# Pairing with a strand of S-adenosylmethionine decarboxylase

An exposed beta strand poses a mixed chemical problem. Its backbone offers hydrogen bonds, its greasy side chains need cover, and the charges around it are costly to take out of water. We meet that problem on the S-adenosylmethionine decarboxylase proenzyme of a Nitrospirota bacterium.

Here is the target: MHALGRHLVLELNGCNPKLLNDVKRVEEIMVTAARIAKATIVGTHFHQFSPFGISGVVVIAESHVAVHTWPEHGYAAVDIFTCGETLTPEVAAQFLVEKFQARQPSLIELKRGLIPDSKPAKVASAKVTKVAKEVFAYGPPKELQVVS

And here is our starting minibinder, 94 residues long: GEVIERRIEEHRVFFNPEGRLEVRPYVFRQTADSIRIVGIIVVDLTIHPDGRVTVEAHADNDRFGSGSVELEDVEVLHADADSVAFDLKVRLLD

The predicted pose of the binder on its target:
């Protein structure tokens, strides 16, 4: 199994609200994050909303790094999509946690564009793995979740 | 210090042609001065032709040098074609 890209989904909670509403600073941080990850920057666009909040993207030859900020919640949503094998998007993610002063970060990576290849089967070294659920094409409605 | 981390996640996932998805939650360690990525848990999800979903997980410490995390348990809370939720019990190593 072969992936075309890596997609890092980064939640930045407990950030400094002033940083999240400073469009010049946010752009500077995002551009630097892309460079640290060894990306080739193609262009940028950053928009500051009234009364607060920023939406921005750094377009890279290898895809993008995007951000949306909610200063009123001390929260920013970031996604880093990279193709190619020379990039280090996790370094960008670590830099963003530090520079936005996120006190409660969460990061998940998804493999995108899984392509069957000359494929070896993966051998998992996990120990206790247990789930059996019967699921048909009509999957149940999404269940309610409690978020604390 | 030893920290047990638990996470419940819901994803509307895009499965590949073979009914597999790889999800990689990152593990952070907080000190007085920093919050640093110290490990990755690799979670492989498989939708079988009969509709069963299986979850296999392991810690991947190769990217972080000294090996900072150990996966002690994974508990799947919910798994179907629309979403997956699971908890990870992770031990932070010295």
């Amino acid at each position: 199994m072969h992936a075309l890209g890596r997609h890092l989904v980064l939640e930045l909670n407990g950030c400094n609200p002033k940083l999240l509403n400073d469009v010049k600073r946010v752009e500077e941080i995002m551009v630097t994050a892309a460079r640290i990850a060894k990306a080739t920057i193609v262009g940028t666009h950053f928009h500051q909303f009234s009364p607060f909040g920023i939406s921005g993207v750094v377009v890279i030859a290898e895809s993008h790094v995007a951000v949306h900020t909610w200063p009123e919640h001390g929260y920013a949503a970031v996604d880093i999509f990279t193709c190619g094998e020379t990039l280090t998007p996790e370094v960008a993610a670590q830099f963003l946690v530090e520079k936005f002063q996120a006190r409660q970060p969460s990061l998940i990576e998804l493999k995108r564009g899984l392509i069957p290849d000359s494929k070896p089967a993966k051998v998992a070294s996990a120990k206790v793995t247990k789930v059996a659920k019967e699921v048909f094409a009509y999957g149940p409605p999404k269940e309610l979740q409690v978020v604390s | 210090g030893e920290v047990i981390e638990r996470r419940i996640e819901e994803h509307r996932v895009f499965f590949n042609p073979e009914g597999r998805l790889e999800v990689r939650p990152y593990v952070f360690r907080q000190t007085a001065d920093s919050i640093r990525i110290v490990g990755i848990i690799v979670v492989d999800l498989t939708i079988h032709p009969d509709g069963r979903v299986t979850v296999e997980a392991h810690a991947d410490n190769d990217r972080f040098g000294s090996g900072s995390v150990e996966l002690e348990d994974v508990e799947v809370l919910h798994a179907d074609a629309d979403s997956v939720a699971f908890d990870l019990k992770v031990r932070l190593l010295d």

Every structure and binding outcome that follows comes from computation, and none from measurement.

At the start, the binder's second strand pairs with the backbone of target L107 and E109, while its third strand meets a target helix at Q94 and E98. Replacements are always in the binder, and each design is built on, and compared with, the best design so far.

## The pairing strand and the residues leading into it

We begin with R24K. The arginine lies against target E109 and bonds to its backbone, close to the like charge of target K111. Predicted binding is about the same, so R24 stays. Lysine keeps the E109 contacts in a shifted fit, which suggests that either long side chain serves here.

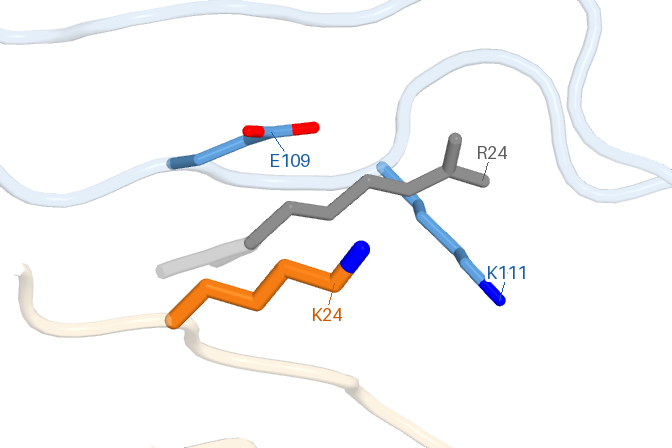
R24K beside target E109 and K111, with the old side chain gray, the new one orange and target residues blue. Dashes in these pictures mark polar contacts in a single prediction; the text follows the consensus of the predictions, so the two can differ.

Next is F14D, at a loop phenylalanine with no lasting target contact. This is a better predicted binder, and we carry D14 forward. The binder moves somewhat, but the aspartate finds no partner either, so direct contacts do not explain the gain.

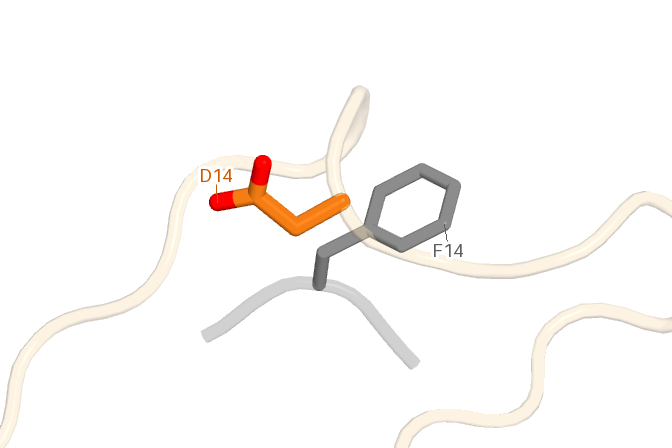
F14D, with no target residue near enough to draw.

R7L replaces a first-strand arginine that also has no regular partner on the target. The result is a poorer predicted binder. Leucine stays out of the interface, yet the binder docks differently, so the effect is presumably indirect.

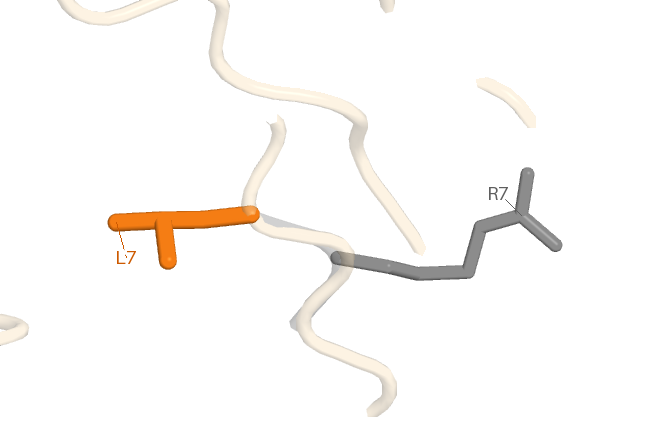
R7L, with the old binder overlaid on the new pose and no target residue in range.

Now we combine P25L and H78I. The proline grazes target L107 and I108, while the fifth-strand histidine has no stable contact. Together they give a poorer predicted binder. L25 rests on target I108 and I78 stays unengaged, but target E109 loses its packing with binder Y26 and its salt bridge with binder R63. Those losses may matter, though we cannot blame either replacement alone.

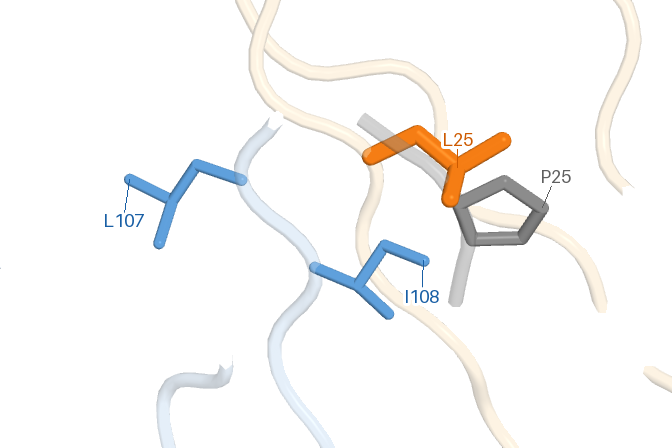
P25L beside target L107 and I108.

R12D reverses the charge of a loop residue that has no hold on the target. We get a better predicted binder, now the best design so far. D12 makes no lasting contact itself, but binder E10 settles against target I108, and binder R63 trades target E109 for E90 as its salt-bridge partner. The benefit may come from this reseating.

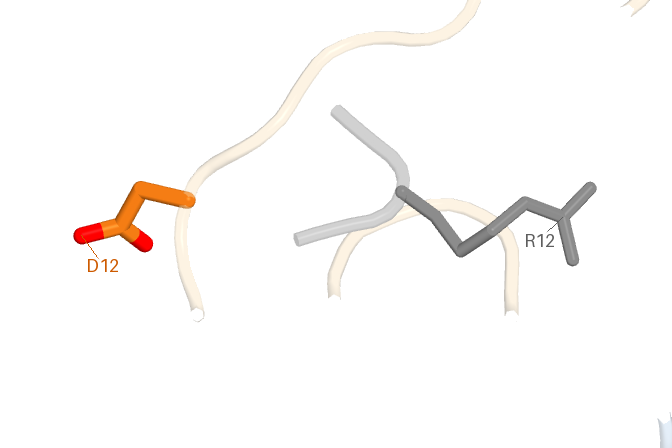
R12D, with the old binder overlaid on the new pose and no target residue nearby.

## Side chains along the second and third strands

F28Y adds a hydroxyl to a ring that sits against target V97, P105, S106 and L107. It makes a poorer predicted binder. Tyrosine keeps all of these but S106; elsewhere, binder I37 stops packing against target Q94, and binder L71 reaches target V131. A hydroxyl is costly to bury, and this largely nonpolar patch probably accommodates it badly.

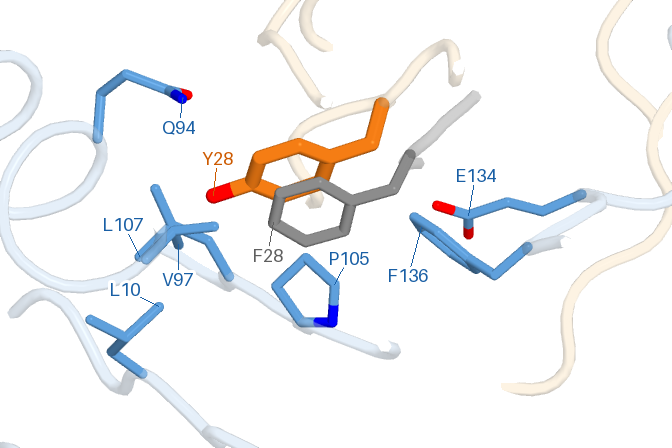
F28Y among target residues including Q94, V97, P105 and L107.

Consider Y26R. The tyrosine lies across target E90, L107 and E109, hydrogen bonding to E109 and to the backbone of L107. This design is a far poorer predicted binder. Arginine keeps the L107 contacts and forms salt bridges with both glutamates, but it also approaches the positive target R6. Those bridges apparently cannot pay for the repulsion and the missing aromatic surface.

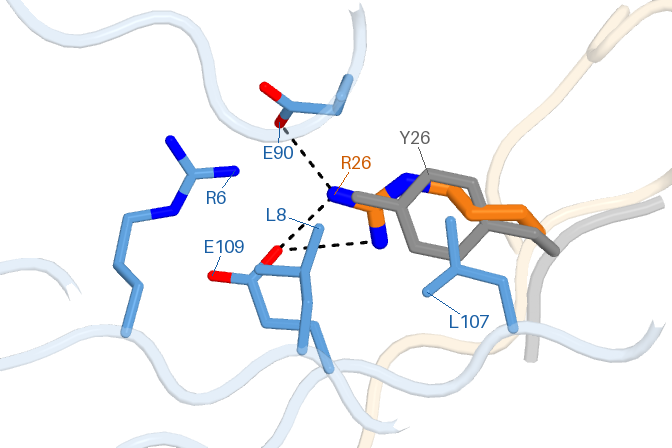
Y26R with target R6, L8, E90, L107 and E109.

E22R and V74N come together. The glutamate forms a salt bridge with target K111; the valine, on the fifth strand, touches target V131 and makes a backbone hydrogen bond to K133. The pair yields a far poorer predicted binder. In a new docking arrangement, R22 only brushes target L110 and N74 has no stable partner. Charge reversal beside a lysine is a plausible cause, but so is losing the valine's contacts.

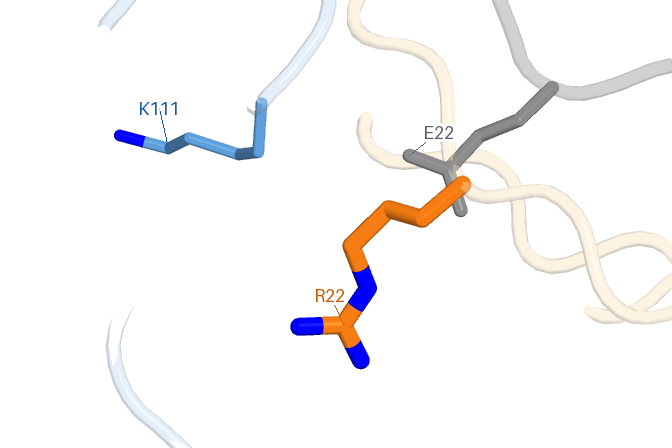
E22R with target K111.

F28L puts leucine in place of the ring that covers target V97 and P105 through L107. The predicted binder is far poorer. Leucine holds target P105 and L107 but loses V97 and S106, while binder Y26 and I37 pick up target L8 and L107, respectively. Being greasy seems insufficient without the ring's reach and shape.

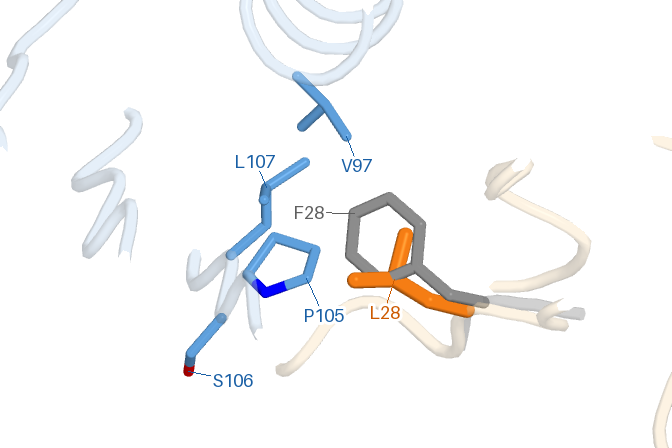
F28L against target V97, P105, S106 and L107.

On the third strand, R36S shortens an arginine that, in the best design so far, only skims target Q94. It comes out a poorer predicted binder. Serine skims Q94 too, so that contact tells us little. R36 does pair with target E98 in the starting model, so a lost attraction may contribute.

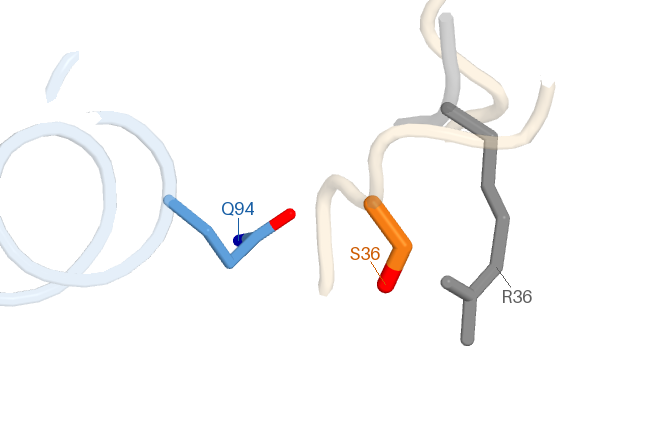
R36S beside target Q94.

V23Y enlarges a second-strand valine that rests on target L110. Here we have a poorer predicted binder. The complex rearranges, with tyrosine meeting target I108, V131 and K133 instead. Perhaps the ring is too bulky for the valine's place.

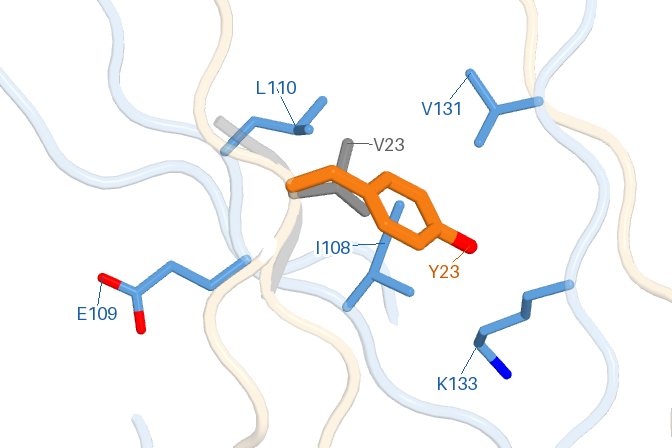
V23Y near target I108, L110, V131 and K133, with the old binder overlaid on the new pose.

## The outer strands and the nonpolar patch

Now take V55A with H78R. The fourth-strand valine lies against target K133 and pairs with its backbone, while the histidine lightly touches target Y138. This is a better predicted binder, and both replacements go forward. A55 just grazes target K130 and V131, R78 grazes target V146, and binder V53 gains packing against target F136. That nonpolar contact may help, but we cannot divide the credit between the replacements.

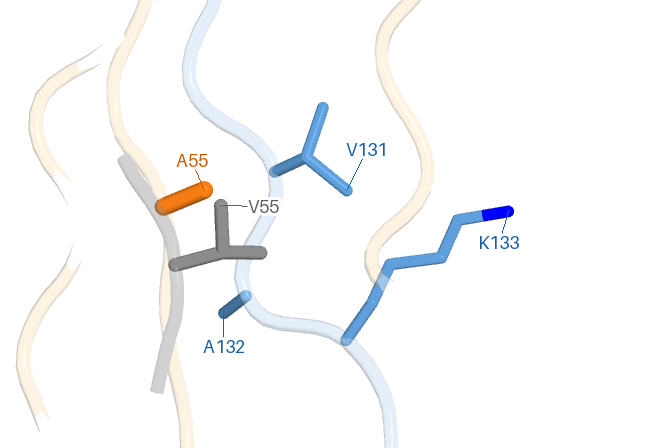
V55A near target V131, A132 and K133.

F28V places a short, branched side chain where phenylalanine spans target V97, P105, S106 and L107. A far poorer predicted binder results. Valine hardly reaches P105 and L107, and salt bridges gained by binder E22 and R24 do not compensate. With tyrosine and leucine, this suggests that the patch prefers a full aromatic ring without a polar tip.

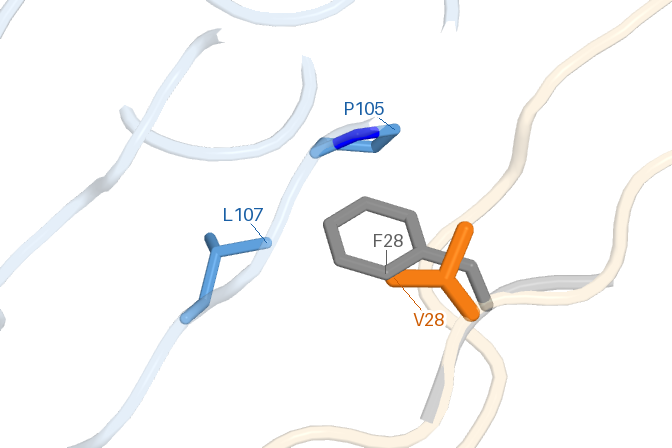
F28V near target P105 and L107, with the old binder overlaid on the new pose.

D80I replaces a fifth-strand aspartate in glancing contact with target Y138 and P141. The design is a far poorer predicted binder. It docks another way, leaving isoleucine without a lasting partner. Such faint contacts hardly explain so large a loss.

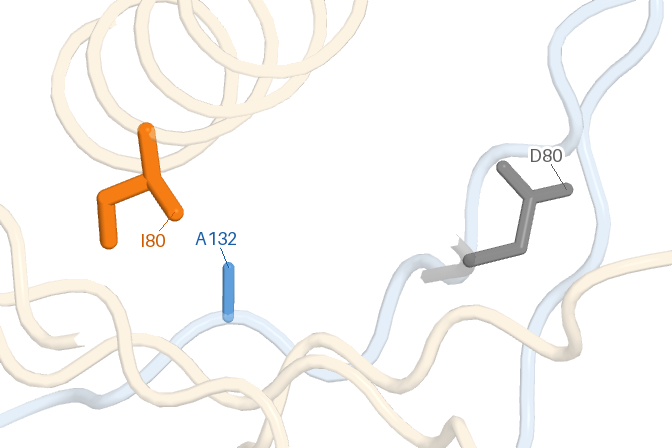
D80I near target A132, with the old binder overlaid on the new pose.

## Around the rim of the interface

E9N removes a charge from the first strand, where the glutamate has no persistent target contact. That gives a poorer predicted binder. Asparagine has no partner either, but the binder moves and its V53 leaves target F136, which may account for the decline.

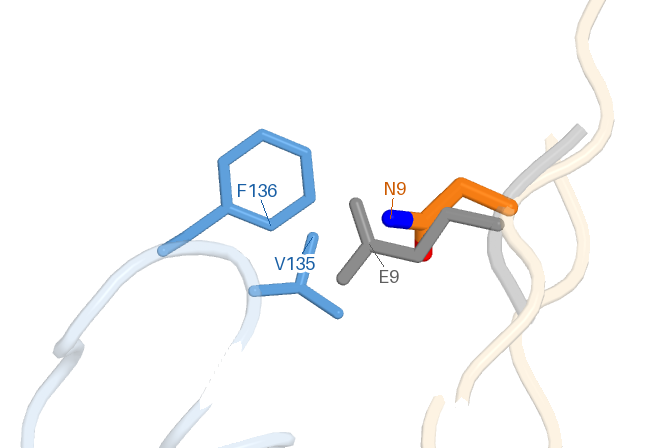
E9N near target V135 and F136, with the old binder overlaid on the new pose.

V13Q comes with I35R. The loop valine has no stable contact; the isoleucine rests on target R103 and P105 and makes a backbone hydrogen bond to Q94. The combination is a poorer predicted binder. Q13 reaches target L110, and binder R20 reaches target M1. R35 keeps Q94 and P105 but exchanges packing against R103 for a hydrogen bond to its backbone. Lost nonpolar cover could be the cost, although neither replacement is tested alone.

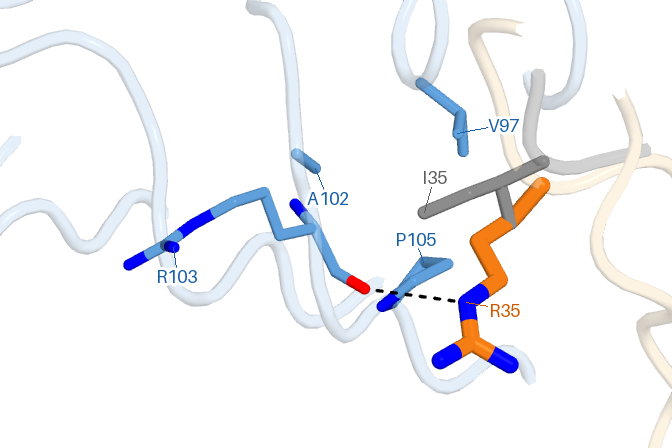
I35R with target V97, A102, R103 and P105.

E56S trims a fourth-strand glutamate that brushes target T129 and K130. It is about as good a predicted binder, and we keep E56. Serine brushes the same residues and target V131, so the position probably contributes little.

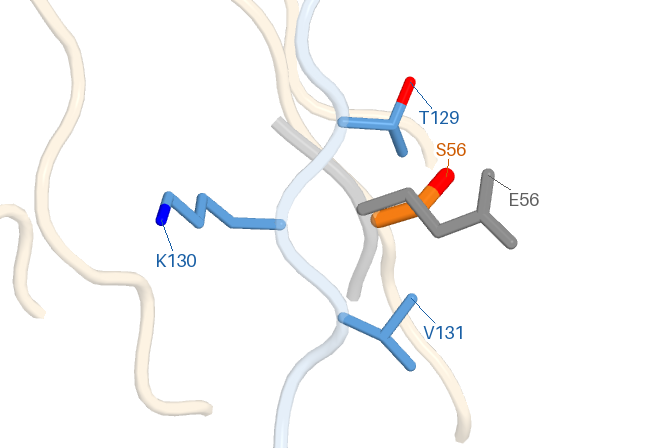
E56S beside target T129, K130 and V131.

## The interface as a whole

The best design overall carries R12D, F14D, V55A and H78R. It is a far better predicted binder than the start, and its interface is modelled with confidence.

Its sequence is: GEVIERRIEEHDVDFNPEGRLEVRPYVFRQTADSIRIVGIIVVDLTIHPDGRVTAEAHADNDRFGSGSVELEDVEVLRADADSVAFDLKVRLLD

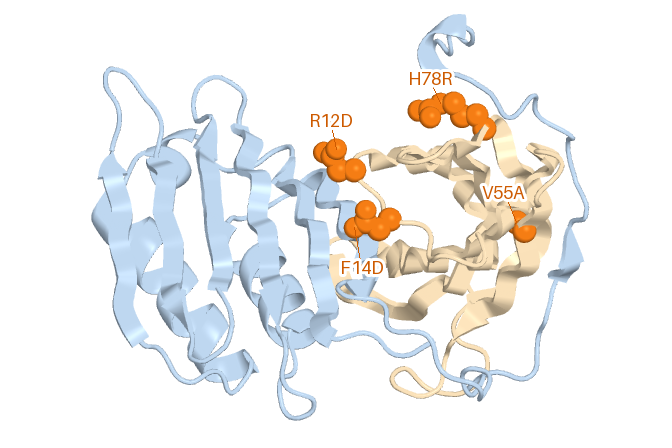
The final complex, with the target pale blue, the binder pale orange and side chains that differ from the start as orange spheres.

So what does this target want? The predictions favor a strand that pairs with target E109 and L107 through binder positions 24 and 26. Position 24 accepts arginine or lysine. Position 26 favors tyrosine, which supplies both packing and a hydrogen bond, and position 28 favors phenylalanine over the patch formed by target V97, P105 and L107. Compact valine suits position 23, against target L110.

At the target helix, binder I35 and I37 make backbone hydrogen bonds to Q94, and arginine at 36 pairs with target E98. Packing of binder V53 against target F136 may add support. Away from direct contact, the predictions favor aspartates at loop positions 12 and 14; on the outer strands, they favor A55 and R78 as a pair.

They argue most strongly against smaller aliphatic side chains at 28, arginine at 26, isoleucine at 80, and E22R combined with V74N. They also favor keeping binder R7 and E9, a reminder that a residue with no partner on the target can still influence how the modelled binder sits.